# A nanobody against a helical patch of carbonic anhydrase

An asparagine on a helix of carbonic anhydrase sits at the centre of this binding site, with a tryptophan and a tyrosine close by.

Target sequence: MEFASAINCMDGRTQEPVINWLKANYGVKYVDMITEAGPIKIISENSDSCIINSIRERLDISIKAHGSKLIAIVGHYDCAKNPESKNVQIKQIRECINIIKEWFEIEIIGLWVNENWQVEKI

Starting nanobody: EVQLLESGGGEVQPGGSLRLSCAASGFTLPPYAMHWYRQAPGKQREWVSTIWILGGAKYAESVKGRFTISRDNAKNTLYLQMSSLRAEDTAVYYCARPSDRNPLIIVWGQGTLVTVKP

Folding the sequences together gives this model.
């Protein structure tokens, strides 16, 4: 497995923790970071069709051109555009997984970046 | 508390076989990659093998074809099956995984000694 995709907030505090966690535990060489401001809120609420279509298109590139076999959906502590609790963000992540399963037949996991900037698998 | 406890080491003749076990406690093997490392007397600790959650495995060139890494998630146990053992395989063998705090840092077990008689 050489690539994975991560649907991740643009928040710079989360980027390296998520990349390093995926490399260390899934053995991927590269992570395609597909970023937005609060993407799990946007996807789970279906609140911006243009952004959602862009995410889907970038996932398609990651899967079809790069051969990604894994998508990670990431929520995180202290998200400016999604200032919800951990429990609410976990529910949003699970909804995102259900939605993205309809787009692609691929392994999808949820990740939480906690207040210590450590990654937990949901 | 995260603990990794290796066992199954011992003395063996050249060409012999051993199976090492690593019992994990304080965590479950998924979602972690699991590793074996070894350290011969007076040498640096060296990577031996890795198994990832999706089932891929890799081996150091020096052990490829002779060693097999495997895991039993129900028993929370990692294994290293060693065959065609050579004197240069004599080492303390360590089970390991990525740290939660920083996945680039490795958490180690206490090790189990394998001695291949000259």
């Amino acid at each position: 497995m050489e690539f994975a995709s991560a649907i991740n907030c643009m928040d710079g505090r989360t980027q390296e923790p998520v990349i390093n966690w995926l490399k260390a535990n899934y053995g991927v060489k590269y992570v395609d970071m597909i970023t937005e401001a609060g993407p799990i809120k946007i996807i789970s609420e279906n609140s911006d069709s243009c952004i959602i279509n862009s995410i889907r298109e970038r996932l398609d590139i990651s899967i079809k051109a790069h051969g990604s076999k894994l998508i990670a959906i990431v929520g995180h502590y202290d998200c400016a555009k999604n200032p919800e609790s951990k429990n609410v963000q976990i529910k949003q992540i699970r909804e995102c997984i259900n939605i993205i399963k309809e787009w692609f037949e691929i392994e999808i996991i949820g990740l939480w970046v906690n207040e210590n900037w450590q990654v937990e698998k949901i | 508390e995260v603990q990794l406890l290796e066992s199954g080491g011992g003395e063996v003749q050249p060409g012999g076989s051993l199976r090492l076990s690593c019992a994990a406690s304080g965590f479950t093997l998924p979602p972690y990659a699991m590793h074996w490392y070894r350290q011969a007397p007076g040498k640096q600790r060296e990577w031996v093998s890795t198994i990832w959650i999706l089932g891929g495995a890799k081996y150091a060139e020096s052990v490829k074809g002779r060693f097999t890494i495997s895991r039993d998630n129900a028993k929370n146990t990692l294994y290293l099956q060693m065959s065609s053992l050579r004197a240069e395989d004599t080492a303390v063998y360590y089970c390991a995984r990525p740290s939660d705090r920083n996945p680039l840092i490795i958490v180690w077990g206490q090790g189990t000694l394998v001695t291949v008689k000259p």

Every structure and outcome here reflects a computer model's picture of the interface, not a laboratory measurement. Residues are numbered sequentially along each chain, without an antibody numbering scheme.

The asparagine is target N25, which meets the binder's CDR1 loop. CDR2 lies against target M1, Y26 and G27, while CDR3 reaches target N20, W21, A24 and Q118. All mutations are in the binder, and each variant is compared with the parent sequence, the best design so far.

## CDR1 and CDR3 along the helix

Q: What does A33→S do in CDR1?

A: It is predicted to be strongly deleterious. Binder A33 rests against target N25 and forms a backbone hydrogen bond with it, whereas the serine variant has no reliable docking position. The added hydroxyl may be hard to accommodate so near the helix.

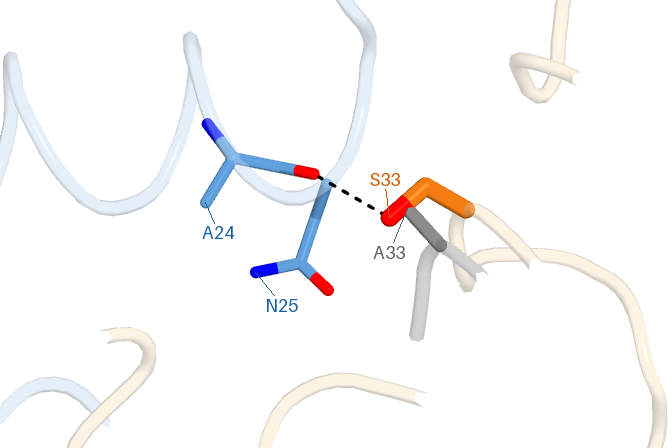
A33→S beside target A24 and N25, with the old side chain gray, the new one orange and target residues blue. Only one of the repeated predictions is pictured each time, with dashes for its possible hydrogen bonds; only those that persist from model to model count as bonds in the text.

Q: How does L104→W in CDR3 fare?

A: Predicted binding is much weaker. The leucine touches target N20, and with tryptophan the model cannot settle on a complex. The double ring is plausibly too bulky here.

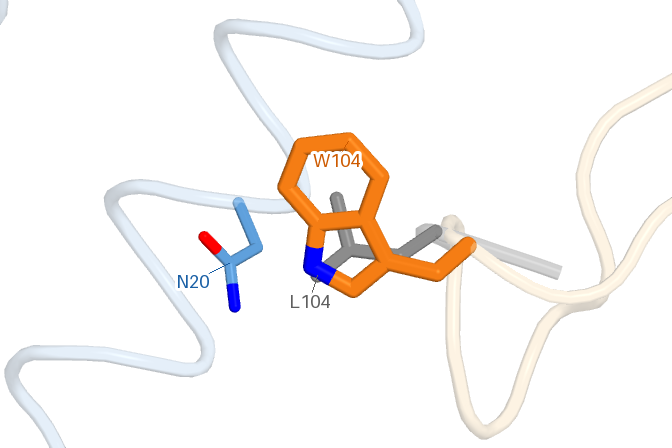
L104→W overlaid on the parent's pose, near target N20.

Q: What follows from Y32→F in CDR1?

A: This variant is a poorer predicted binder. Binder Y32 only grazes target N25, yet removing its hydroxyl leaves the pose uncertain. So faint a contact does not explain the loss.

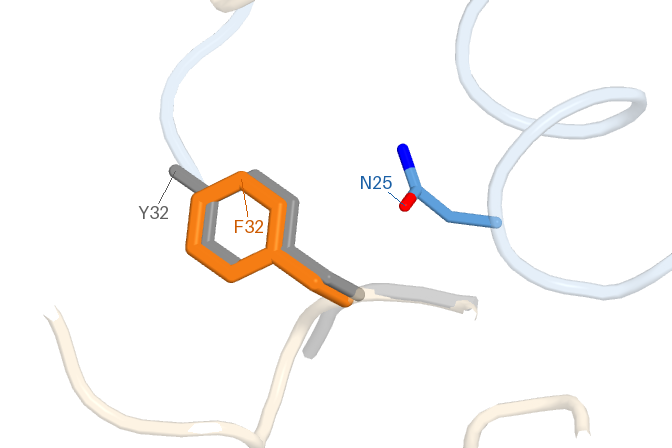
Y32→F next to target N25.

Q: What happens when Y32→Q and A33→T come together?

A: The pair is computed to be highly unfavorable. Both original residues border target N25, and the variant cannot be placed with confidence. Branched threonine might crowd the helix, but neither mutation can be blamed separately.

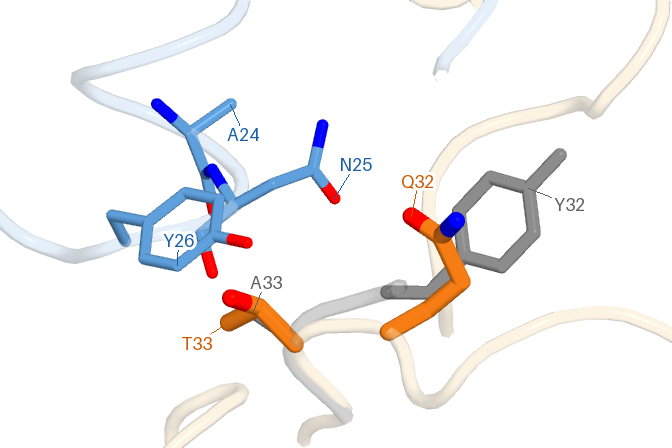
Y32→Q and A33→T overlaid on the parent's pose, near target A24, N25 and Y26.

## The rim of the interface

Q: What is the effect of G56→Q in CDR2?

A: It is expected to help greatly, and it enters the parent sequence. Neither residue holds a steady contact with the target. Nearby, however, binder W52 gains contact with target N25, and binder I53 forms a backbone-to-backbone hydrogen bond with that same asparagine. Replacing flexible glycine may steady the loop in a shape that fits.

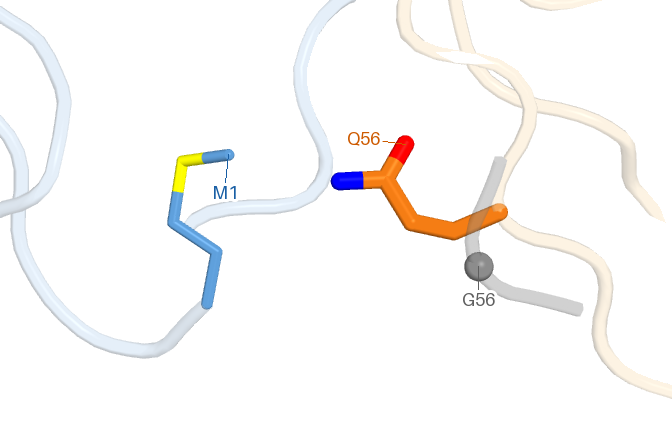
G56→Q shown with target M1.

Q: How does P31→D in CDR1 compare?

A: Predicted binding is stronger, so D31 is carried forward. Proline lay against target W21 and K121. Aspartate gives up W21 but forms a salt bridge with K121, and this pairing of opposite charges probably accounts for the gain. Binder I53 also trades its contact with target K121 for packing against N25.

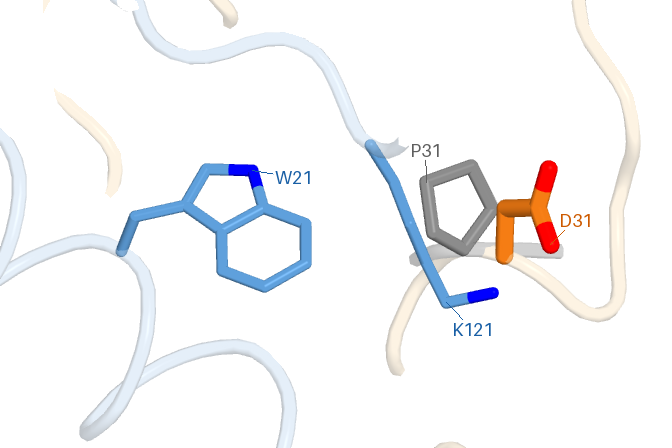
P31→D beside target W21 and K121.

Q: What about the neighbouring mutation, P30→S?

A: It is predicted to be neutral, and the parent sequence stays. Neither side chain consistently reaches the target, and proline's rigidity appears dispensable here.

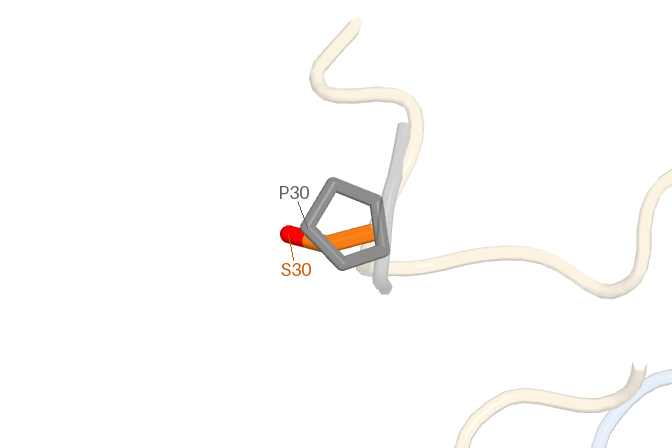
P30→S, with no target residue close enough to draw.

Q: What does A57→T do in CDR2?

A: Predicted binding is essentially unchanged, so A57 remains. Neither residue makes a lasting target contact, which probably leaves room for threonine's extra bulk.

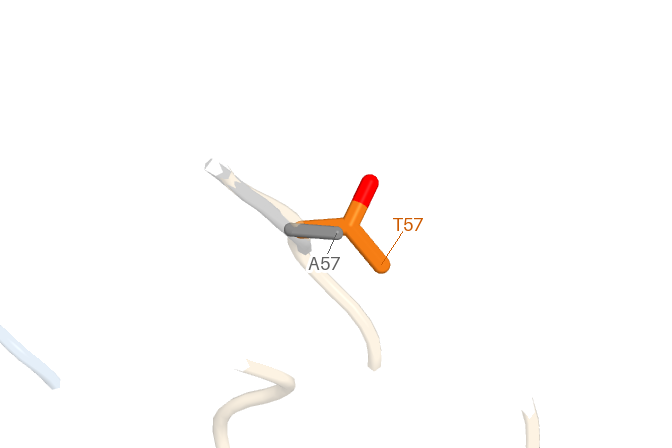
A57→T, with no target residue within drawing range.

## Around target N25 and Y26

Q: How does A33→L fare?

A: It is expected to hurt badly. Alanine fits against target N25 with its backbone hydrogen bond in place, while leucine yields no dependable pose. Together with the serine result, this suggests space for little more than a methyl group, whatever the polarity.

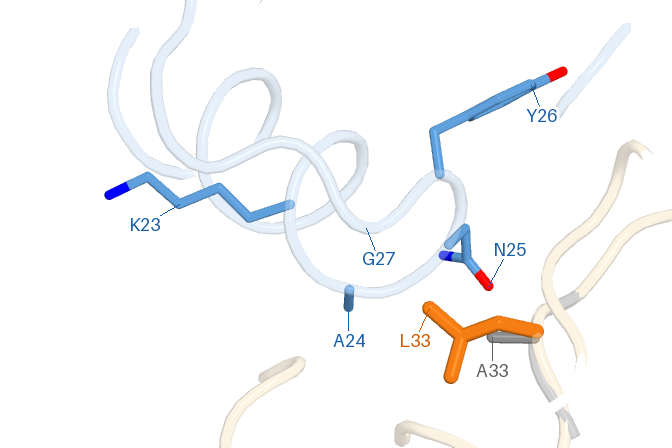
A33→L overlaid on the parent's pose, near target K23 through G27.

Q: What follows from W52→V in CDR2?

A: The variant is a far poorer predicted binder. Tryptophan spans target N25, Y26 and G27, but valine reaches only Y26. The broad ring seems to cover the end of the helix as a short side chain cannot.

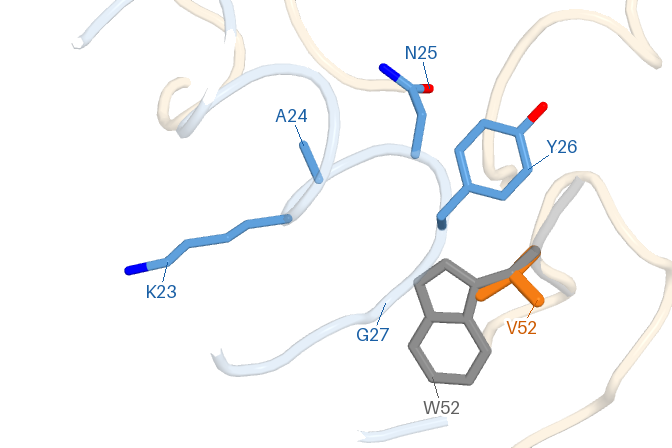
W52→V beside target K23 through G27.

Q: What is the effect of L54→R in CDR2?

A: The mutation is computed to be neutral and is not kept. Leucine touches target Y26 and E107, while arginine touches M1 and Y26 and forms a salt bridge with E107. The cost of desolvating and ordering a long, charged side chain may cancel that attraction.

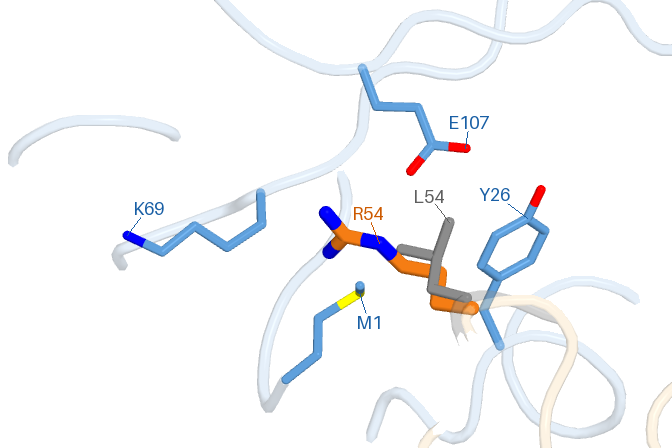
L54→R among target M1, Y26, K69 and E107.

Q: How does I53→N in CDR2 compare?

A: Predicted binding is far weaker. Isoleucine lies against target W21, N25 and Y26. Asparagine keeps the backbone bond to N25 and adds a hydrogen bond to Y26, but packs against Y26 alone. A polar amide may be poorly suited to this spot beside two aromatic rings.

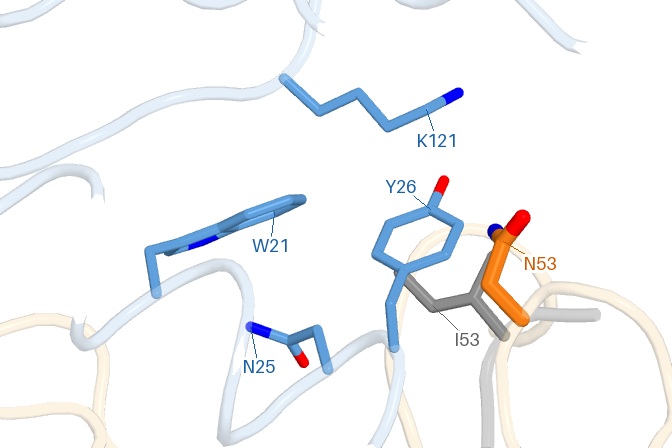
I53→N among target W21, N25, Y26 and K121.

Q: What do A33→S and I53→L do together?

A: They are computed to be unfavorable. Serine retains the contacts with target N25 and adds a hydrogen bond to the backbone of target A24. Leucine keeps its hold on target N25 and Y26 but exchanges W21 for K121. Serine is a suspect, having hurt alone in an earlier parent sequence, though leucine's share is unknown.

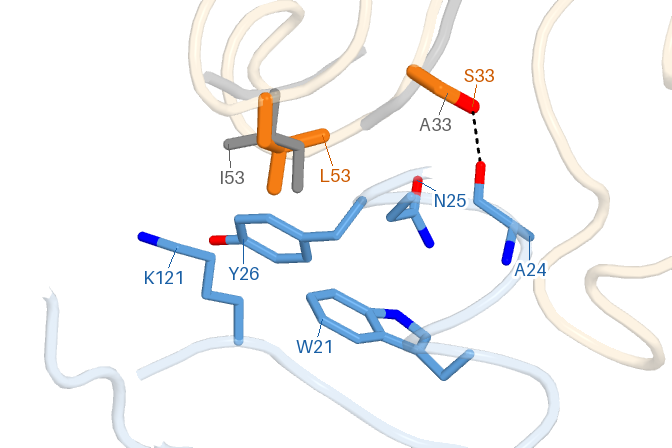
A33→S and I53→L with target W21, A24, N25, Y26 and K121.

## Toward target N20 and W21

Q: What does L104→F do in CDR3?

A: It is predicted to be deleterious. Phenylalanine keeps leucine's contact with target N20 and also reaches K23, while binder W52 gains a hydrogen bond to the backbone of target A24. These added contacts do not explain the loss, although the tryptophan result also suggests that aromatic rings fit poorly here.

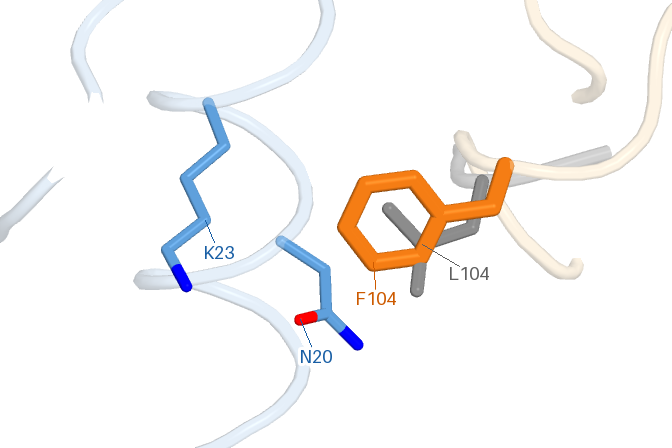
L104→F beside target N20 and K23.

Q: How do I53→A in CDR2 and I106→L in CDR3 fare together?

A: The variant is a better predicted binder, and both mutations join the parent sequence. Alanine keeps the backbone bond to target N25 and the contact with Y26, but no longer packs against W21 or N25. Binder Y32 now settles against target N25, and position 106 has no stable target contact before or after. Neither mutation can take sole credit. Still, the result suggests that asparagine's problem at position 53 is polarity more than lost packing.

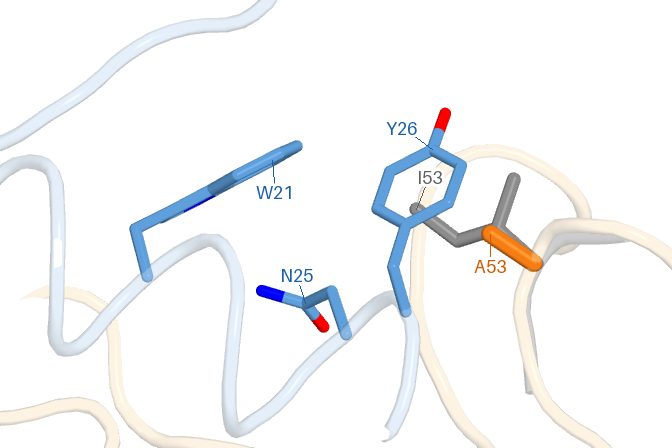
I53→A beside target W21, N25 and Y26.

Q: What happens with D31→T and Y32→I in CDR1?

A: The pair is expected to hurt and is not kept. Threonine loses the salt bridge to target K121 and only brushes that residue and W21. Isoleucine keeps tyrosine's contact with target N25 but loses W21. Either loss could matter.

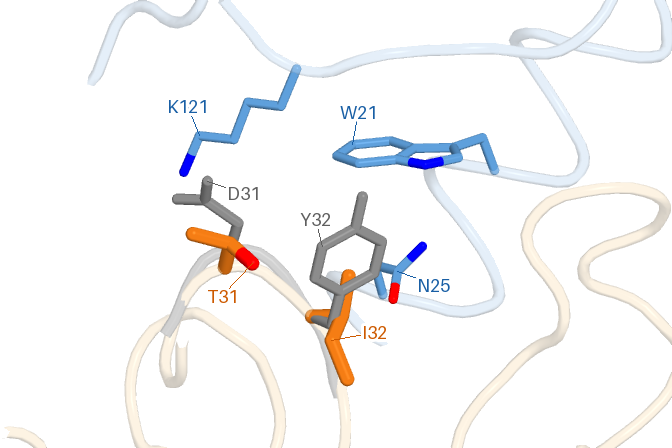
D31→T and Y32→I with target W21, N25 and K121.

## The whole interface

The best design carries P31→D, I53→A, G56→Q and I106→L. Its predicted binding is much stronger than that of the starting nanobody, and its interface is modelled with confidence.

Final sequence: EVQLLESGGGEVQPGGSLRLSCAASGFTLPDYAMHWYRQAPGKQREWVSTIWALGQAKYAESVKGRFTISRDNAKNTLYLQMSSLRAEDTAVYYCARPSDRNPLILVWGQGTLVTVKP

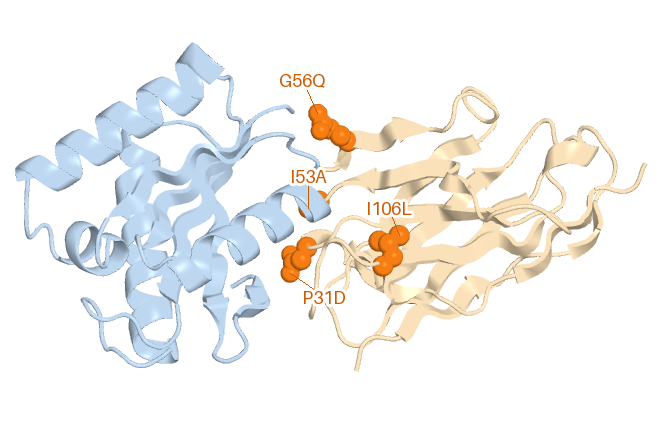
The final complex, with the target pale blue, the binder pale orange and side chains that differ from the start as orange spheres.

The predictions favor a binder anchored on target N25 by backbone hydrogen bonds from positions 33 and 53. They prefer alanine at 33, a nonpolar residue at 53, where alanine suffices alongside L106, and a broad tryptophan at 52 across target N25 to G27. Around this core they favor aspartate at 31 facing target K121, tyrosine at 32, leucine at 104 against target N20, and glutamine over glycine at 56, probably for loop shape.

They disfavor anything larger at 33, a short side chain at 52, a polar amide at 53 and aromatic rings at 104. An added hydrogen bond or salt bridge does not by itself ensure stronger predicted binding.